# Mutating an antibody Fv against UniProt O27280

The target was the protein with UniProt accession O27280.

Target sequence: MDSMNVPEVLEIKRIVEESESVKTFIFSWDFRREVRPGQFVMVWDFRDEKPMSVSLIDPVRSEIGISIRRVGEFTDRVHGLSEGDLLGIRGPYGRGFELMGRDILLVGGGIGMAPLAALADEATARGMRVDALVAARTADELLFLDRLEAAGVNISTCTDDGSCGFKGFAHERLLTLEENHDMAAVCGPEPMMFQVMRILDERDVPAQLSLERYMKCAVGICGQCCLDDTGFRVCAEGPVFWSQELSRVREFGRYRRDPAGRRVPW

Starting Fv (VH and VL, each numbered sequentially): VH: QVQLVQSGAEVKKPGSSVKVSCKASGGIFRSYAISWVRQAPGQGLEWMGRIIPRFGKANYAQKFQGRVTITADKSTSTAYMELSSLRSEDTAVYYCARDDQYEGYFDPWGQGTAVTVSS VL: DIQMTQSPSSLSASVGDRVTITCRASQSISSYLSWYQQKPGKAPKLLIYAASSLQSGVPSRFSGSGSGTDFTLTITSLQPEDFATYYCQQSYDTPRTFGQGTKVEIK

Backbone model:
Amino acid sequence: MDSMNVPEVLEIKRIVEESESVKTFIFSWDFRREVRPGQFVMVWDFRDEKPMSVSLIDPVRSEIGISIRRVGEFTDRVHGLSEGDLLGIRGPYGRGFELMGRDILLVGGGIGMAPLAALADEATARGMRVDALVAARTADELLFLDRLEAAGVNISTCTDDGSCGFKGFAHERLLTLEENHDMAAVCGPEPMMFQVMRILDERDVPAQLSLERYMKCAVGICGQCCLDDTGFRVCAEGPVFWSQELSRVREFGRYRRDPAGRRVPW
Amino acid sequence: QVQLVQSGAEVKKPGSSVKVSCKASGGIFRSYAISWVRQAPGQGLEWMGRIIPRFGKANYAQKFQGRVTITADKSTSTAYMELSSLRSEDTAVYYCARDDQYEGYFDPWGQGTAVTVSS
Amino acid sequence: DIQMTQSPSSLSASVGDRVTITCRASQSISSYLSWYQQKPGKAPKLLIYAASSLQSGVPSRFSGSGSGTDFTLTITSLQPEDFATYYCQQSYDTPRTFGQGTKVEIK
Repeated sequence: MDSMNVPEVLEIKRIVEESESVKTFIFSWDFRREVRPGQFVMVWDFRDEKPMSVSLIDPVRSEIGISIRRVGEFTDRVHGLSEGDLLGIRGPYGRGFELMGRDILLVGGGIGMAPLAALADEATARGMRVDALVAARTADELLFLDRLEAAGVNISTCTDDGSCGFKGFAHERLLTLEENHDMAAVCGPEPMMFQVMRILDERDVPAQLSLERYMKCAVGICGQCCLDDTGFRVCAEGPVFWSQELSRVREFGRYRRDPAGRRVPW
Repeated sequence: QVQLVQSGAEVKKPGSSVKVSCKASGGIFRSYAISWVRQAPGQGLEWMGRIIPRFGKANYAQKFQGRVTITADKSTSTAYMELSSLRSEDTAVYYCARDDQYEGYFDPWGQGTAVTVSS
Repeated sequence: DIQMTQSPSSLSASVGDRVTITCRASQSISSYLSWYQQKPGKAPKLLIYAASSLQSGVPSRFSGSGSGTDFTLTITSLQPEDFATYYCQQSYDTPRTFGQGTKVEIK
């Protein structure tokens, strides 16, 4: 594991512009380091290092894709890069999604669709029926719709402002959808995931949720990614958790911690 | 299902301009790229350029740089291709197509717009 | 620009024949290669993408193979509706470029 703490410097092979604020960066990848949907990598721009979700896993071409939303100085610098530029990548880290049954529901909000897009590819390749509820604030922020359609995914959309699909939040749309799924996978803003988890739990649908926390080491040593109440390390025991694991975590969906450890509301 | 419907045939004089429209239905117009491809009579297919509507960003084949302008109107889900300084060699059928951003194939295609440039 | 060269430029065949069309790129394009069918007066129709992936709704008698610089479209049992012109297209780099076309005619 110590060799995984040193970023490998990789060339950006291709950039896909997913939205005005989201780009997917594609790299050559040696799949002797296996990558699973829901795992993450640490991206190094030679100044800072941040966790990013893997959104494309293509062993045939020996490529991975990493989707990055522009939200601050680090991601602004990365979005300014071009094909041929270099980034450091270490990983993959964490526990990915497990597929079960024949019918899966994906519920994704914003950039949270990134790991779910990778999962949709794997699920459809296994012959599963895949339904996706894709949520965003506006139509321009809905991600991966063309890719999901091409994979044979059945798509429902919702937007906060009603510019595309159902007007409202993902959990409100979920209440209007059929619930004939063997499992669900959920990733997005934590308040959304909490509301979706409650509905799925009431319906006895097994659910896996992908959490985001502050990370430094990514291998479980520094403790910066720990959840209150349980001590689960998001980088080691997660980022993907079953809903039953999260049911004992009072923090989930209610508050977060800043890098100094202070409770702050969502 | 995405469908692309183009404007009707045009007859133009040399030196003028033509603007072809491509209206998308189905899917989310902002979530894919639109390419323009032309085909002269009895000839093969020639890529002219593309636009990514959510950015308003267009890229052009070098051969057409300076003569072609590709735009999109997100409010009407319509892409436009304007070709200026027309010559008789520009007589062709002009197609729009959805451009897959990952694999780069074209599907679906518009029905085509015949443009005839004659004196 | 990446040049795409198809062979042959035309061929004559009978219903039931096995037809093979080749496409060569001027440099490696990995598997970023698509095949299209075009009938007179109609837009091209996607058959194959990613060199070998069959588009939904396309009959299984169509298949694609190859990687790098050399690619093949095969029709294993030609049908009356398959008489058309076929094009390859690379998507490895910009500009996107097409082969010159292969016309498949009834014998």

All structures and binding outcomes here were predicted by a model, and none was measured.

## Mutant 1: VH I28→T, VH A33→Y

In CDR-H1, VH I28 rested against target L145 and C164, while VH A33 made no lasting contact. Changing them to threonine and tyrosine left predicted affinity about the same, and the starting Fv remained the template. Neither new residue engaged the target, suggesting that the isoleucine's hydrophobic contact was dispensable.

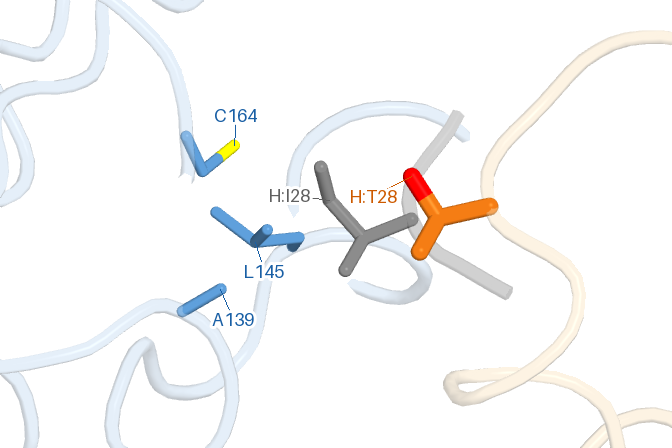
VH I28→T near target A139, L145 and C164, with the old side chain gray, the new one orange and target residues blue. In every panel, a dashed line is a polar contact in that particular model; some don't hold up in repeat predictions, and the text doesn't count them.

## Mutant 2: VH I28→T, VL S91→D

VH I28→T was paired with an aspartate at VL S91, a CDR-L3 residue with no stable target partner. This mutant probably scored below the template and was dropped. VL D91 formed a salt bridge and a backbone hydrogen bond with target R14, but the pose shifted, and VH Y102 and VL Y32 lost their hydrogen bonds to that arginine. The new pairing may have cost more than it supplied.

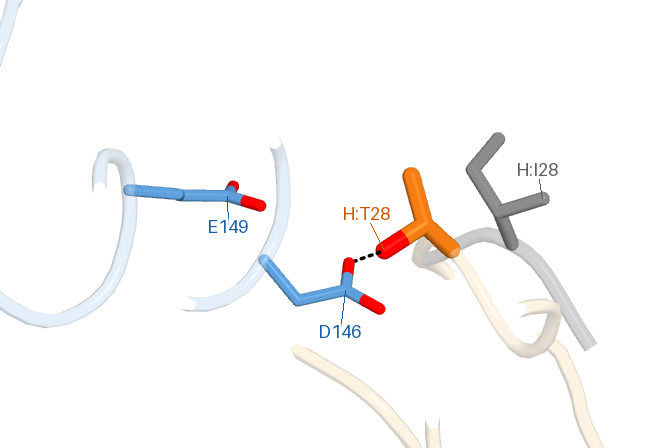
VH I28→T with target D146 and E149, the old binder overlaid on the new pose.

## Mutant 3: VH R30→N, VH Y102→W

Asparagine replaced VH R30, which formed a salt bridge with target D140. Tryptophan replaced VH Y102 in CDR-H3, which lay against target V16, E18, L56 and R147 and hydrogen-bonded to R14 and E18. Predicted affinity fell sharply, and the template was kept. No reliable pose emerged, so contacts could not explain the fall. The lost charge, the lost hydroxyl or the bulkier ring could each have contributed.

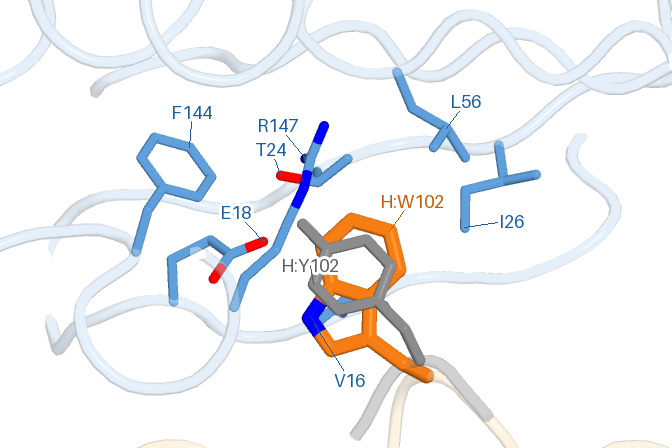
VH Y102→W among target V16, E18, T24, I26, L56, F144 and R147.

## Mutant 4: VH I28→T, VL R96→Q

VH I28→T came with a glutamine at VL R96, which had no persistent target contact in CDR-L3. The pair was predicted to stabilize the complex and became the template.

Neither new residue held on to the target, but other contacts rearranged. VH S31 met target E18, VH Q101 bonded to the target E17 backbone, and VH R54 took over from VH R30 in pairing with target D140. Hydrogen bonds from VH R54 to target E18 and from VH Y102 to target R14 disappeared. The benefit appeared indirect and could not be assigned to either mutation.

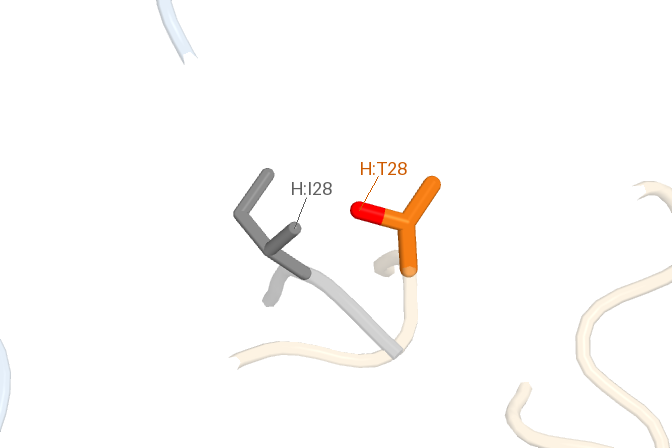
VH I28→T, the old binder overlaid on the new pose, with no target residue near enough to draw.

## Mutant 5: VH F55→L, VL Q96→R

Leucine replaced VH F55, which covered target E17, S19 and E20 from CDR-H2, and the noncontacting VL Q96 reverted to arginine. Predicted affinity rose, giving a template that carried VH T28 and VH L55.

Leucine touched the same three residues. VH R54 traded its salt bridge with target D140 for a bond to the target E18 backbone, and VL Y32 settled against target R14. A smaller side chain may have suited this polar patch, offsetting the like charges of VL R96 and nearby target R14.

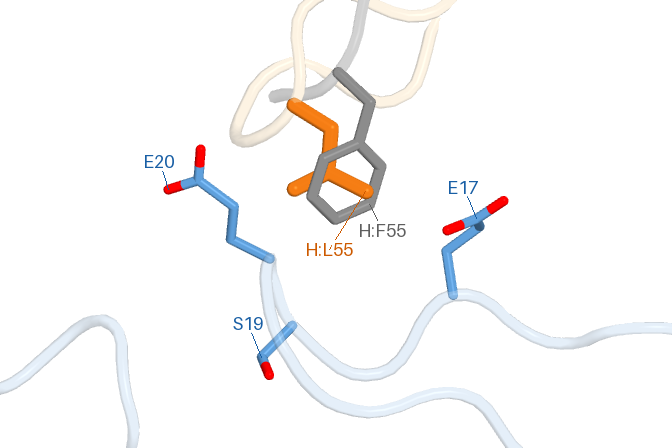
VH F55→L beside target E17, S19 and E20.

## Mutant 6: VH L55→F, VH N59→R, VL R96→L

VH L55, on target E17, S19 and E20, reverted to phenylalanine. The noncontacting VH N59 became arginine, and VL R96, near target R14, became leucine. The combination was expected to reduce affinity and was discarded.

VH R59 paired with target E83 and the like-charge encounter at target R14 vanished, while VH R54 switched from the target E18 backbone back to D140. The returning ring may have outweighed the apparent electrostatic gains, though its effect was not isolated.

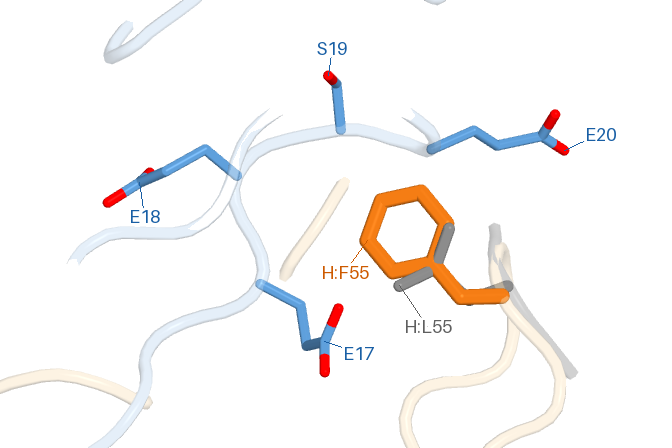
VH L55→F beside target E17, E18, S19 and E20.

## Mutant 7: VH A33→G, VL Y92→D

Glycine replaced the noncontacting VH A33, and aspartate replaced VL Y92, which leaned on target K13 from CDR-L3. The mutant scored level with the template and was not adopted. VL D92 made a backbone hydrogen bond to target R14 but no salt bridge, so one modest contact may simply have replaced another.

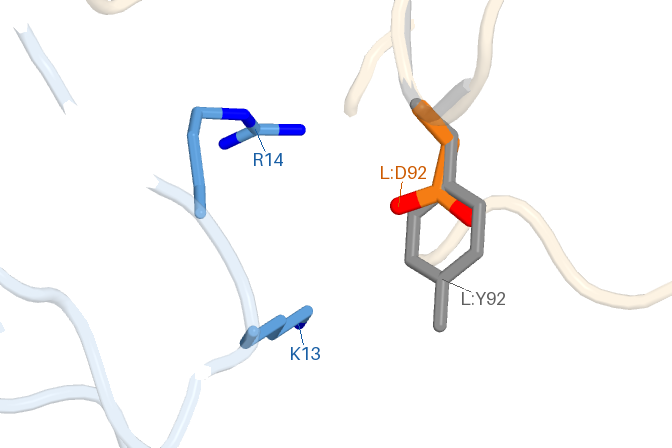
VL Y92→D near target K13 and R14.

## Mutant 8: VH K57→R, VL S30→N

VH K57, salt-bridged to target E17 and close to the like-charged target K23, became arginine. VL S30, which grazed target R61 from CDR-L1, became asparagine. Predicted affinity held steady, and the template stayed.

Arginine kept the salt bridge, VL N30 lay against target R61 and bonded to its backbone, and VH F29 reached target L145, D146 and E149. These extra contacts brought no evident benefit.

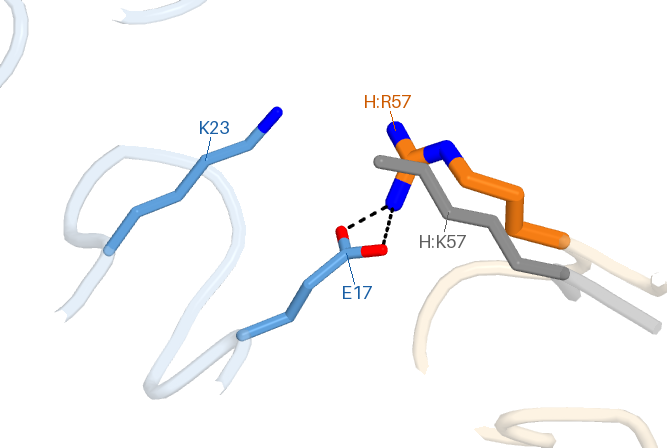
VH K57→R near target E17 and K23.

## Mutant 9: VH L55→T, VL Y92→D

Threonine replaced VH L55 over target E17, S19 and E20, and aspartate replaced VL Y92 beside target K13. This mutant scored above the template, and both mutations were carried forward.

VL D92 now formed salt bridges with target K13 and R14. VH T55 still touched target S19 and E20, and its neighbor VH R54 gained hydrogen bonds to the backbone of target A139 and L142. The small polar threonine may have let that arginine settle while the aspartate complemented a basic patch. Since VL Y92→D had brought no gain alongside VH A33→G, its value may have depended on context.

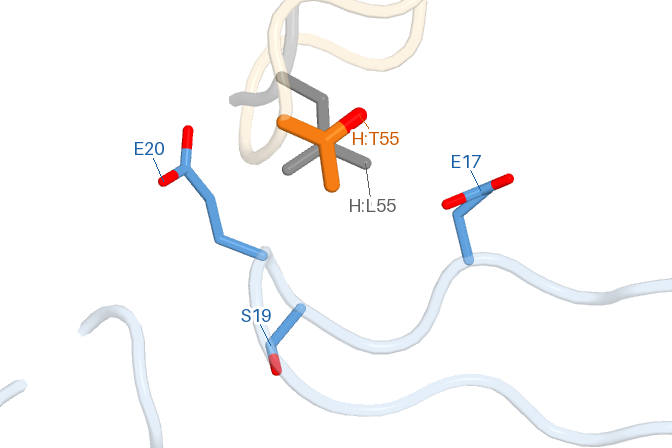
VH L55→T beside target E17, S19 and E20.

## Mutant 10: VH T55→F, VL D92→Y, VL T94→Y

VH T55, on target S19 and E20, and VL D92, paired with target K13 and R14, reverted to their original aromatics. The noncontacting VL T94 became tyrosine. Together they were predicted to destabilize the complex and were not kept.

VH F55 regained target E17, but neither tyrosine found a steady partner, and VH S31 and VH Y32 released target D146. Losing those contacts and both salt bridges plausibly explained the decline.

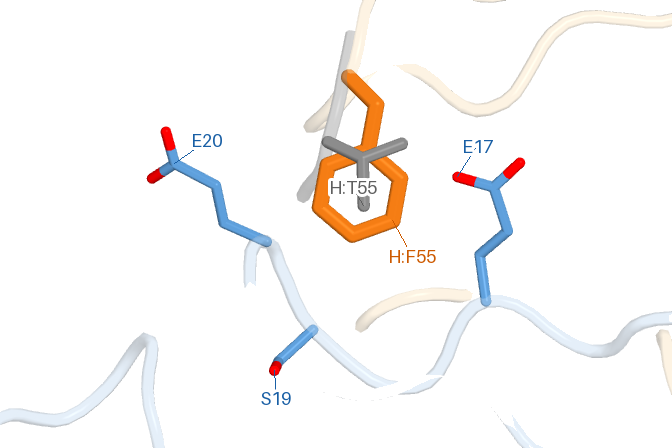
VH T55→F beside target E17, S19 and E20.

## Mutant 11: VH K57→R, VL S30→N

This pair was applied to the newer template, where VH K57 still paired with target E17 and VL S30 brushed target R61. Predicted affinity was essentially unchanged, so the template stood.

The salt bridge survived, and VL N30 again bonded to the target R61 backbone. VH T55 and VH Y102 gained hydrogen bonds to target E17 and T24, respectively, but VH S31 and VH Y32 lost target D146. Gains and losses may have cancelled.

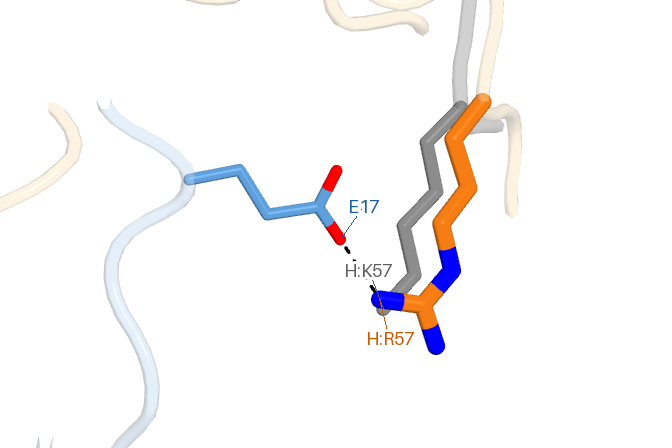
VH K57→R next to target E17.

## Mutant 12: VH T55→F, VL S34→N, VL D92→Y

The aromatics again replaced VH T55, on target S19 and E20, and VL D92, on target K13 and R14, while the noncontacting VL S34 became asparagine. Predicted affinity fell, and the mutant was set aside.

VH F55 touched target E17 and S19, VL Y92 only rested on target K13, and VL N34 found no partner. VH R30 lost contacts with target D146 and E149, and VH S31 lost its backbone bond to target D146. The parallel with mutant 10 pointed to the two shared reversions.

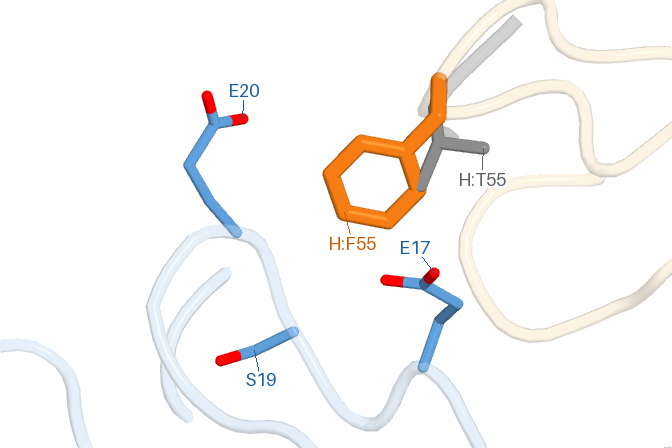
VH T55→F with target E17, S19 and E20, the old binder overlaid on the new pose.

## Mutant 13: VH K57→R, VH N59→R, VL S31→N

Arginines replaced VH K57, paired with target E17, and the noncontacting VH N59. Asparagine replaced VL S31, which hydrogen-bonded to target R61. The mutant scored about even with the template, which was retained.

The new residues kept those partners, and VH R59 added a salt bridge to target E83. Among other shifts, VH R54 lost its bond to target A139 and VL D92 approached the like-charged target E63, possibly offsetting the addition.

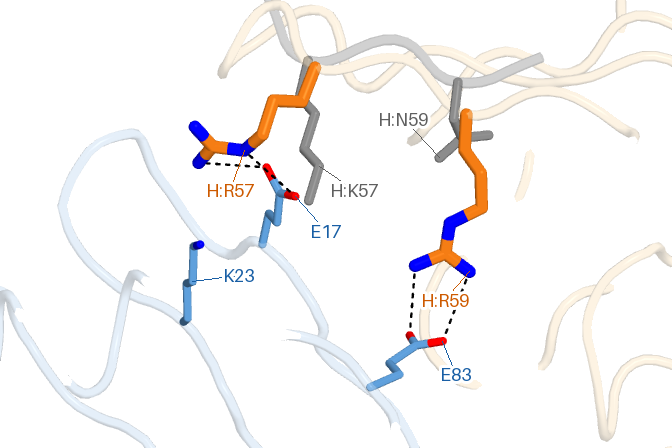
VH K57→R and VH N59→R near target E17, K23 and E83.

## Mutant 14: VH A33→G, VH N59→R

Glycine and arginine replaced VH A33 and VH N59, neither of which had a steady target contact. The pair was expected to leave affinity much as it was, and the template stayed. VH R59 again reached target E83, VH K74 paired with target E20, and VH Y102 regained its backbone bond to target R14. These salt bridges may have barely repaid the cost of shedding water.

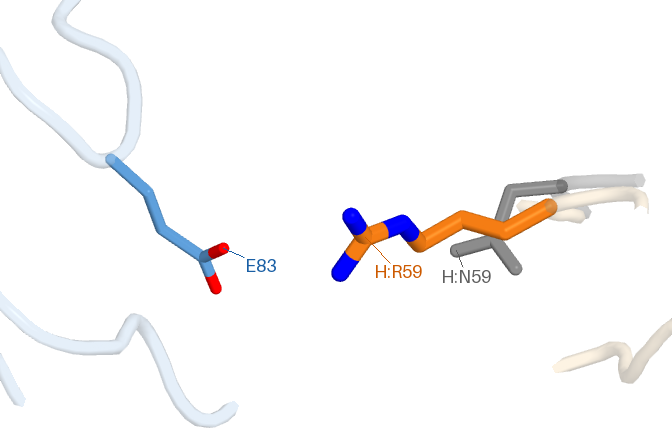
VH N59→R near target E83.

## The final design and what the predictions favored

Mutant 9 was the best design and scored far above the starting Fv, from which it differed by VH I28→T, VH F55→T and VL Y92→D.

Final sequence: VH: QVQLVQSGAEVKKPGSSVKVSCKASGGTFRSYAISWVRQAPGQGLEWMGRIIPRTGKANYAQKFQGRVTITADKSTSTAYMELSSLRSEDTAVYYCARDDQYEGYFDPWGQGTAVTVSS VL: DIQMTQSPSSLSASVGDRVTITCRASQSISSYLSWYQQKPGKAPKLLIYAASSLQSGVPSRFSGSGSGTDFTLTITSLQPEDFATYYCQQSDDTPRTFGQGTKVEIK

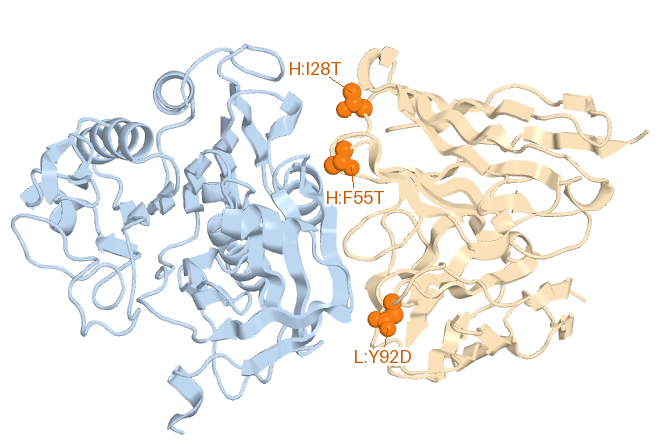
The whole final complex, target pale blue and binder pale orange, with side chains that differ from the start as orange spheres.

The predictions favored charges matched to each patch of the target. VH R30 paired with target D146 and E149, VH K57 with target E17, and VH K74 with target D140. Acidic side chains suited the basic patches, with VL D92 on target K13 and R14 and VH E103 on target R61.

Tyrosines supplied both packing and hydrogen bonds, VH Y102 around target V16, E18, I26 and R147, and VL Y32 around target R14, R61 and E63. VH R54 bonded to the target backbone, and beside it a small residue, ideally threonine, was favored at VH 55. These roles were inferred, since no mutant changed a single position.

The predictions argued against restoring phenylalanine at VH 55, against replacing VH R30 and VH Y102 together, and probably against aspartate at VL 91. Added contacts from arginine at VH 59 or asparagine at VL 30 never came with higher predicted affinity.